# Minibinder design against a Helicobacter CoA-binding protein

Target sequence: MQIQELLKISKNIAIIGLSPLPSKPSFQVASYLQTKGYKIFPIYPRGEEILGEKVYKDLDELQEEMDIFLIFRNGEKCYTITQEILSSFKPKVIWLQLGICNQEAKALAVQKGVMFVQDCCIKIEREKYECKKV

Starting binder: DYYSIRDIINLVNYIFYMIYRYVTRPRDKRYYINSLRNSTRDFIRELRRLRSRRERRRLMRKFYRLLEYILDEVLDYVPPHEV

Structure prediction before any mutation:
Amino acid sequence: MQIQELLKISKNIAIIGLSPLPSKPSFQVASYLQTKGYKIFPIYPRGEEILGEKVYKDLDELQEEMDIFLIFRNGEKCYTITQEILSSFKPKVIWLQLGICNQEAKALAVQKGVMFVQDCCIKIEREKYECKKV
Amino acid sequence: DYYSIRDIINLVNYIFYMIYRYVTRPRDKRYYINSLRNSTRDFIRELRRLRSRRERRRLMRKFYRLLEYILDEVLDYVPPHEV
């Protein structure tokens, strides 16, 4: 499946490490995704609400399937996070944002038949989709 | 793994140092300082109330994970060549 097709059919995006600070890239990317009609599910250890959405402090609190798990965490943490995701979910993609890589997490996702994207900005990819429309 | 009180204190102090050194936007700095100060105060208060060794160890692990979250966010302010 191509990234552009994935973004076209996706609706629910869990965002792990979504900061409540407007200056942070995670907040800015999440805000952008909302303007494009995606429903965001903030995964963050503190607070009640981010961008008007309930904060989920653990993945166990999610009551719905996610199309995308978008991760803004240190690459060293991503293997454990990927294990946790795959223990309870089967998303269309696990997506490590720009500057974040983890080859062990990639191998685990591939083993489970889950698409894995890393070192890639979802906002930039979504903007390409709009640029290609005629 | 389990964490000692000394490990937790050292991490808190390190994160304060990192905030003061690298987080130059005033609103961001204030947010992290207040978050860290308030979370540490709440941790100490709850740690003193708990009597069970198991519960105290669980609390320490949860707080350490929160500190790692805060540190990860603060590290975004550090220039790449210094990390």

All structures and binding changes here are computed predictions, not measurements.

## Round 1: Y69D

Y69D, in binder helix 3, is predicted to bind more tightly and becomes the reference. Tyrosine lay against target P45 and R73; aspartate instead forms a salt bridge with R73, replacing one from binder D72. Binder E73 also gains a bridge to target R46, suggesting that acids suit these basic loops.

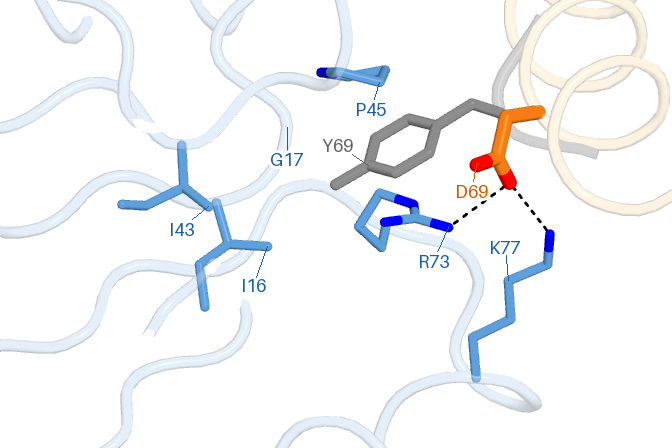
Y69D near target P45 and R73, with the old side chain gray, the new orange and target residues blue. In every panel, a dashed line is a polar contact in that particular model; the discussion ignores those that don't recur across predictions.

## Round 2: V12I, R27D, Y31P, S35D

With V12I, R27D, Y31P and S35D, predicted affinity falls sharply. In binder helix 2, D35 gains a salt bridge to target R46, but position 27 leaves target P22, and position 31 loses target P20 and its hydrogen bonds to Y44 and R46. Proline may also distort the helix. The reference stays.

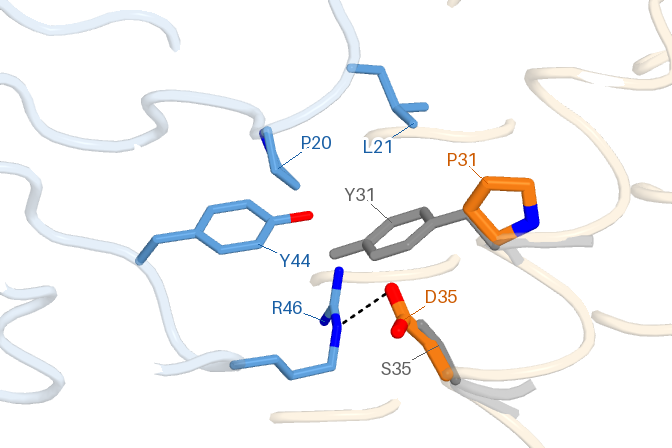
Y31P and S35D with target P20, L21, Y44 and R46.

## Round 3: D28E, D69N, E73A

D28E, D69N and E73A come out far behind in the prediction, with no reliable binding geometry. Binder D69 and E73 had paired with target R73 and R46, so neutralizing both plausibly removes important attraction. None is kept.

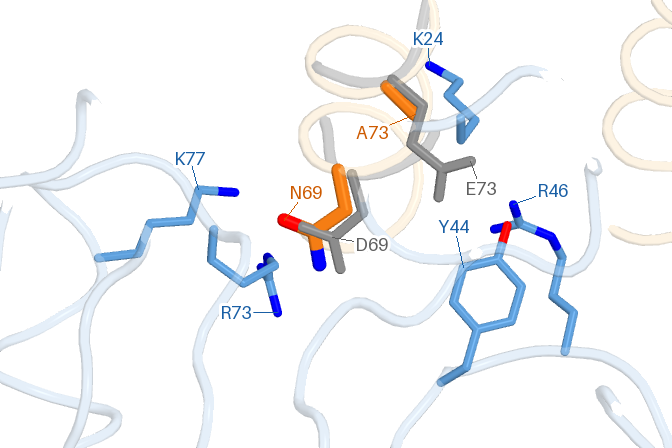
E73A and D69N overlaid on the reference pose, near target K24, Y44, R46 and R73.

## Round 4: D72E

D72E increases predicted affinity and becomes the reference. On binder helix 3, aspartate formed a salt bridge with target K77. Glutamate touches target R73, N74 and K77, pairs with R73 and hydrogen-bonds to the N74 backbone. Its extra methylene probably supplies the necessary reach.

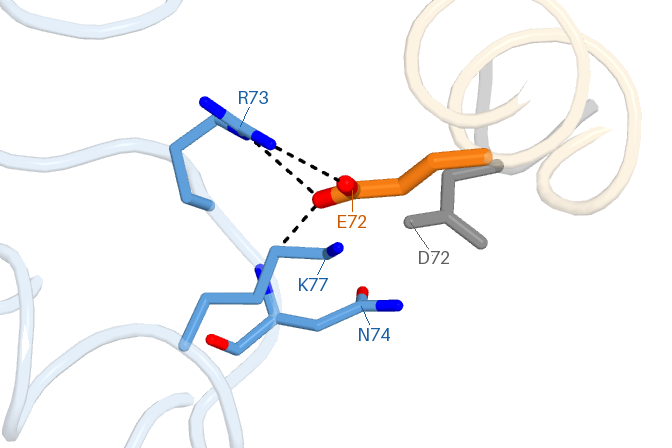
D72E with target R73, N74 and K77.

## Round 5: D69Y

Restoring tyrosine with D69Y is predicted to bind more weakly. The ring rests on target P45 and R73, but the salt bridge to R73 disappears and binder E72 loses touch with target K77. In this background the charge seems worth more than the packing, and D69 stays.

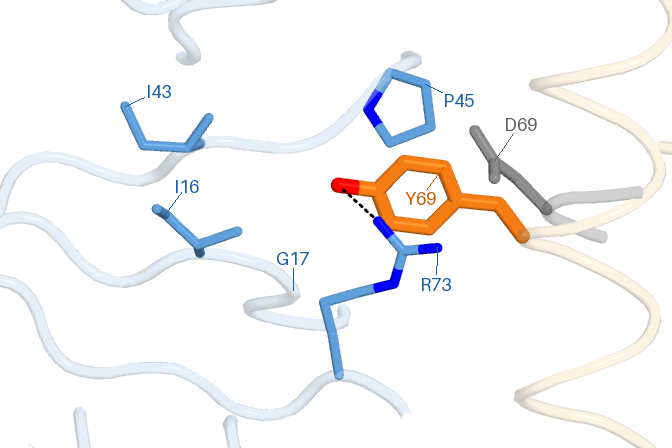
D69Y with target P45 and R73.

## Round 6: R27Q, I70V, E73K

Predicted affinity decreases steeply with R27Q, I70V and E73K, and the binder cannot be placed reliably. Binder E73 had engaged target K24, Y44 and R46. Lysine among those positive charges is a likely cause, though not an isolated one. The reference stands.

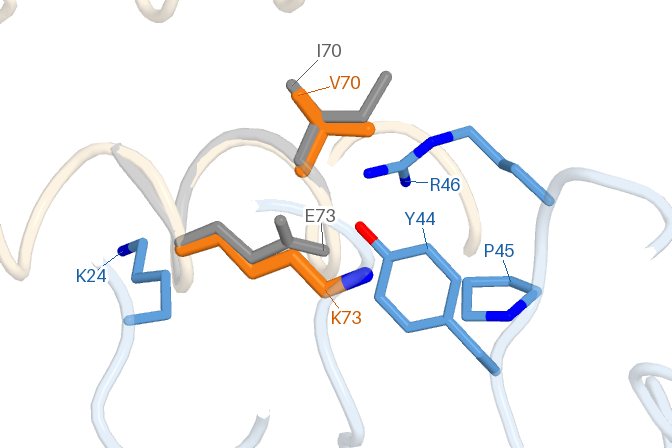
E73K and I70V overlaid on the reference pose, near target K24, Y44 and R46.

## Round 7: R25L, R27F, D28I, Y31R

R25L, R27F, D28I and Y31R are predicted to bind far more weakly and are dropped. The original residues gripped the target loop from P20 to S23, with binder D28 hydrogen-bonding to S23, which isoleucine's side chain cannot do. The new placement is too uncertain to assign blame.

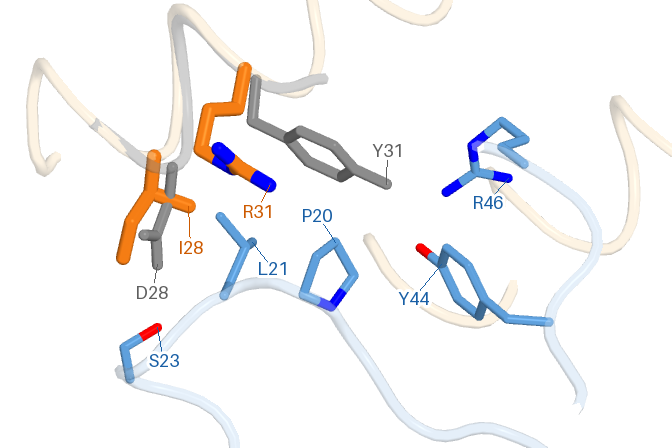
Y31R and D28I overlaid on the reference pose, near target P20, L21, S23 and R46.

## Round 8: D28K

D28K alone makes predicted affinity fall sharply, leaving no dependable model of the complex. Binder D28 lies against target L21 and hydrogen-bonds to S23. Lysine is longer and probably unwelcome near target K24, so aspartate stays.

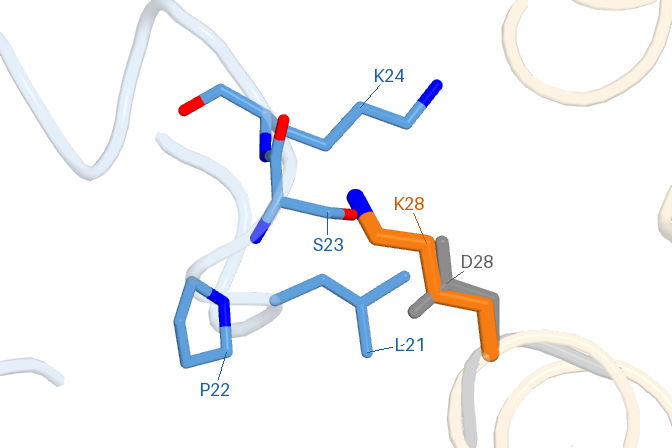
D28K overlaid on the reference pose, near target L21, S23 and K24.

## Round 9: E46R, E72D, V78L

E46R, E72D and V78L land far behind the reference in the prediction and are discarded. Shortening binder residue 72 trades target R73 and N74 for a salt bridge to K77. Binder positions 46 and 78 make no lasting target contact, so the contacts may not explain the whole drop.

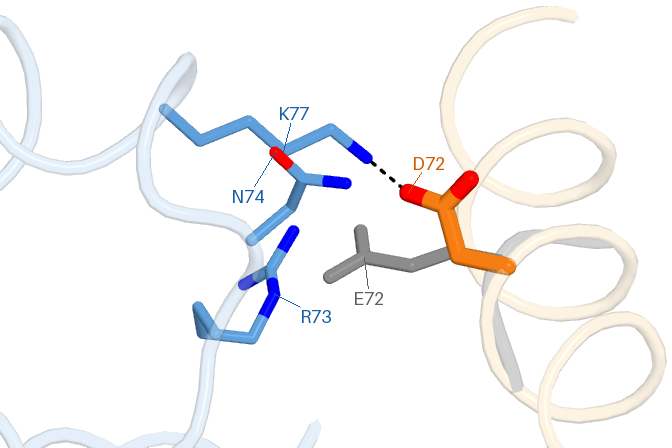
E72D with target R73, N74 and K77.

## Round 10: R27K, I70V, Y77F

With R27K, I70V and Y77F, predicted affinity decreases greatly. Binder F77 still meets target K24, but K27 leaves target P22, V70 only grazes target R46, and E72 loses packing against target R73. These losses may outweigh a new hydrogen bond from binder S35 to target R46. The reference holds.

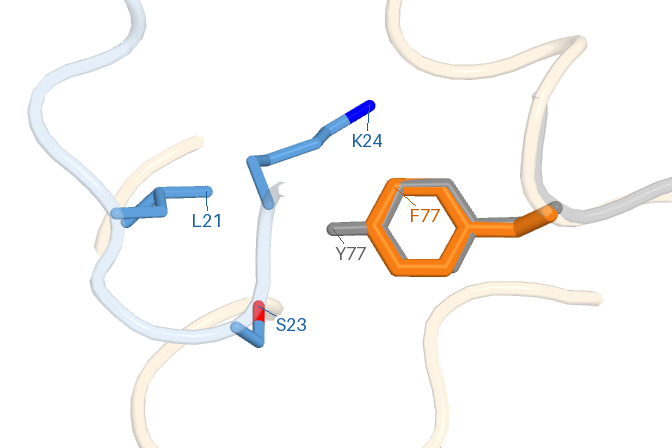
Y77F with target L21, S23 and K24.

## Round 11: D28R

D28R is predicted to bind much more weakly and is not kept. As with lysine, no trustworthy placement emerges. The site beside target L21 and S23 appears to disfavor long, positive side chains.

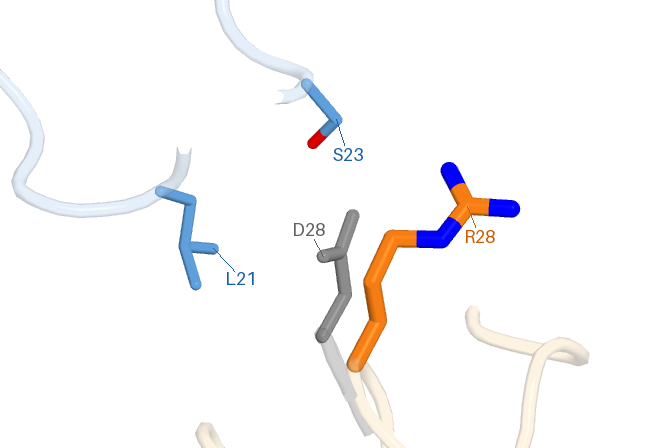
D28R overlaid on the reference pose, near target L21 and S23.

## Round 12: D28E, Y31W, I70Y

D28E, Y31W and I70Y lower predicted affinity. Binder E28 keeps the hydrogen bond to target S23 but leaves L21. W31 touches target P20, L21 and Y44 without tyrosine's hydrogen bonds, while Y70 still meets target R46. Binder R25 and R27 lose their contacts, so the added bulk may displace this end. The reference is unchanged.

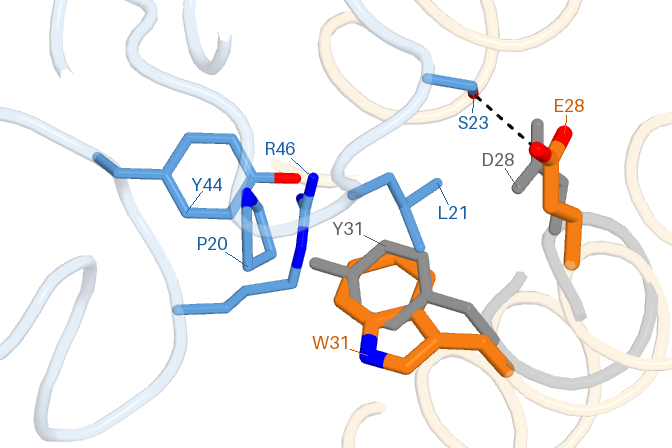
Y31W and D28E with target P20, L21, S23, Y44 and R46.

## Round 13: R27Q, D28Q, I70L, E73Q

R27Q, D28Q, I70L and E73Q come out far behind in the prediction, and the docking becomes uncertain. Glutamine can hydrogen-bond, but it cannot replace binder E73's salt bridge to target R46, and D28's charge goes too. None carries forward.

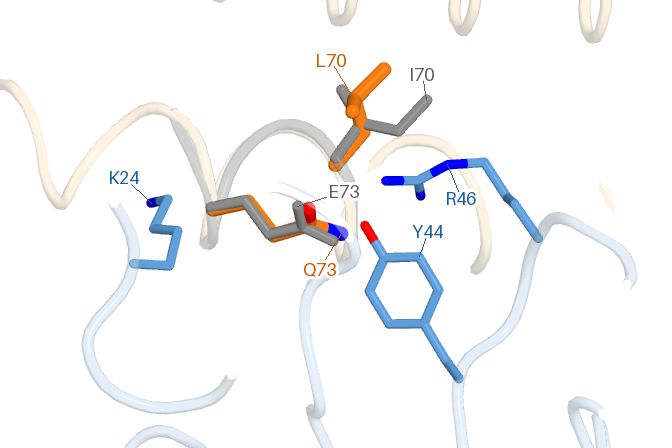
E73Q and I70L overlaid on the reference pose, near target K24, Y44 and R46.

## Round 14: Y31L, S39N, E72D, E73Q

Predicted affinity falls steeply with Y31L, S39N, E72D and E73Q, and no credible complex emerges. The binder gives up its ring at target P20 and L21, its reach toward target N74 and its charge beside target R46. Any of these could matter, and the reference remains.

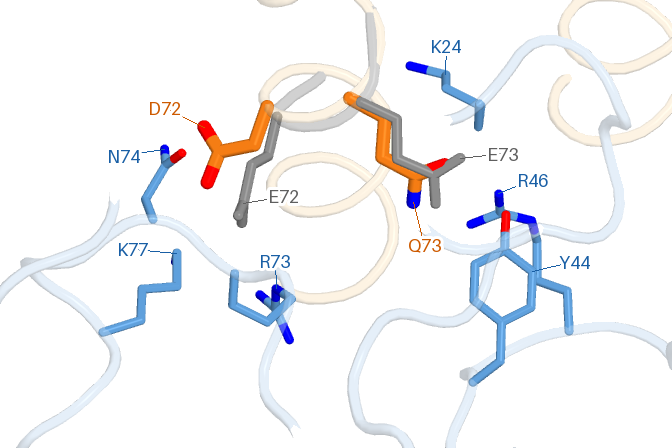
E72D and E73Q overlaid on the reference pose, near target Y44, R46, R73 and N74.

## Round 15: Y31F, Y32F, D69Y, L75R

Y31F, Y32F, D69Y and L75R are predicted to bind more tightly and form the new reference. Binder F31 loses its hydrogen bonds but lies against target P20, L21 and Y44, and F32 keeps target L21. Y69 trades its salt bridge for contact with target Y44, P45 and R73, while binder R75 makes no lasting contact.

D69Y alone was unfavorable in round 5, so its partners either compensate or change its setting. Rings at both 31 and 69 now touch target Y44, suggesting a shared nonpolar patch.

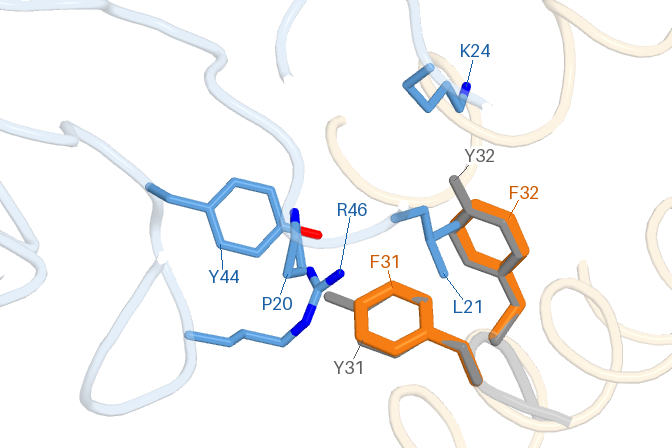
Y31F and Y32F with target P20, L21 and Y44.

## Round 16: F31Y, S35D, E72D, R75M

F31Y, S35D, E72D and R75M decrease predicted affinity and are set aside. Binder D35 gains a salt bridge to target R46, and Y31 swaps packing against target Y44 for a hydrogen bond. D72 still pairs with target R73 but no longer reaches N74, a possible cost that echoes round 9.

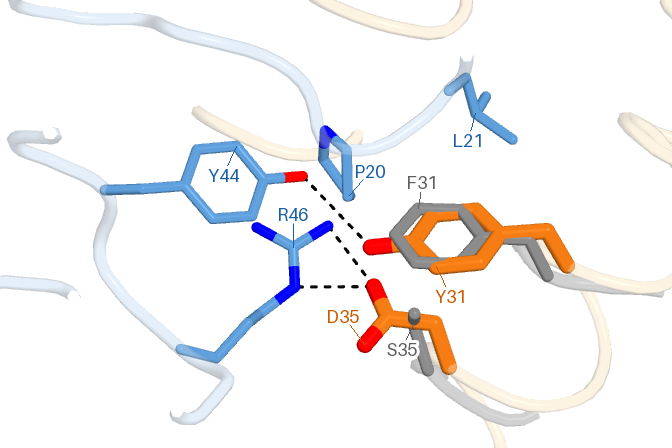
F31Y and S35D with target P20, L21, Y44 and R46.

## Round 17: S35D, S39Q, P80I

With S35D, S39Q and P80I, predicted affinity rises, and all three are kept. On binder helix 2, D35 forms a salt bridge with target R46, and Q39 lies against that arginine where serine only brushed it. I80 has no lasting target contact. Closer engagement of R46 plausibly offsets the lost contacts of binder F31 with target Y44 and binder L66 with target R46, though no edit is isolated.

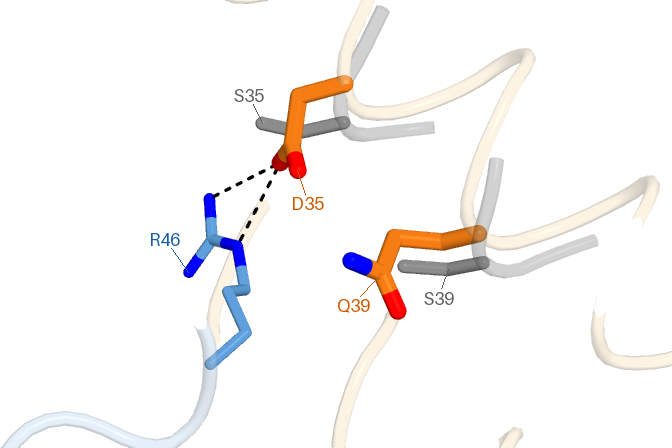
S35D and S39Q with target R46.

## The final design

The round 17 design is the best overall, with a confidently modelled interface and much higher predicted affinity than the start. It carries Y31F, Y32F, S35D, S39Q, D72E, L75R and P80I.

Final binder: DYYSIRDIINLVNYIFYMIYRYVTRPRDKRFFINDLRNQTRDFIRELRRLRSRRERRRLMRKFYRLLEYILEEVRDYVPIHEV

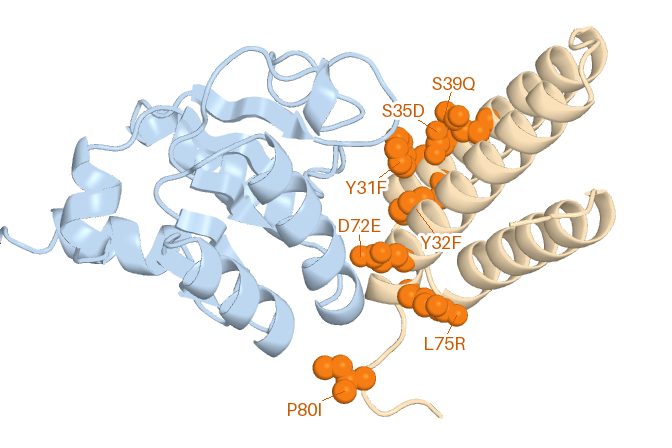
The final complex, with the target pale blue, the binder pale orange and side chains that differ from the start as orange spheres.

## What the target wants

The predictions favor acids facing the target's basic loops. Binder E72 reaches target R73 and the N74 backbone, E73 and D35 pair with target R46, and D76 pairs with target K24. D28 suits target L21 and S23. The best single-edit evidence supports glutamate over aspartate at 72 and aspartate over basic residues at 28; D35 appears in both gains and losses.

Packing completes the interface: binder F31 and F32 cover target L21, I70 and Q39 meet target R46, and Y77 meets target K24. Binder position 69 depends on context, with aspartate favored in direct comparisons but tyrosine present in the best design.

The predictions argue against lysine or arginine at binder position 28. On the weaker evidence of combined edits, they also disfavor removing E73's charge, replacing R27 or I70, and putting a nonaromatic residue at 31.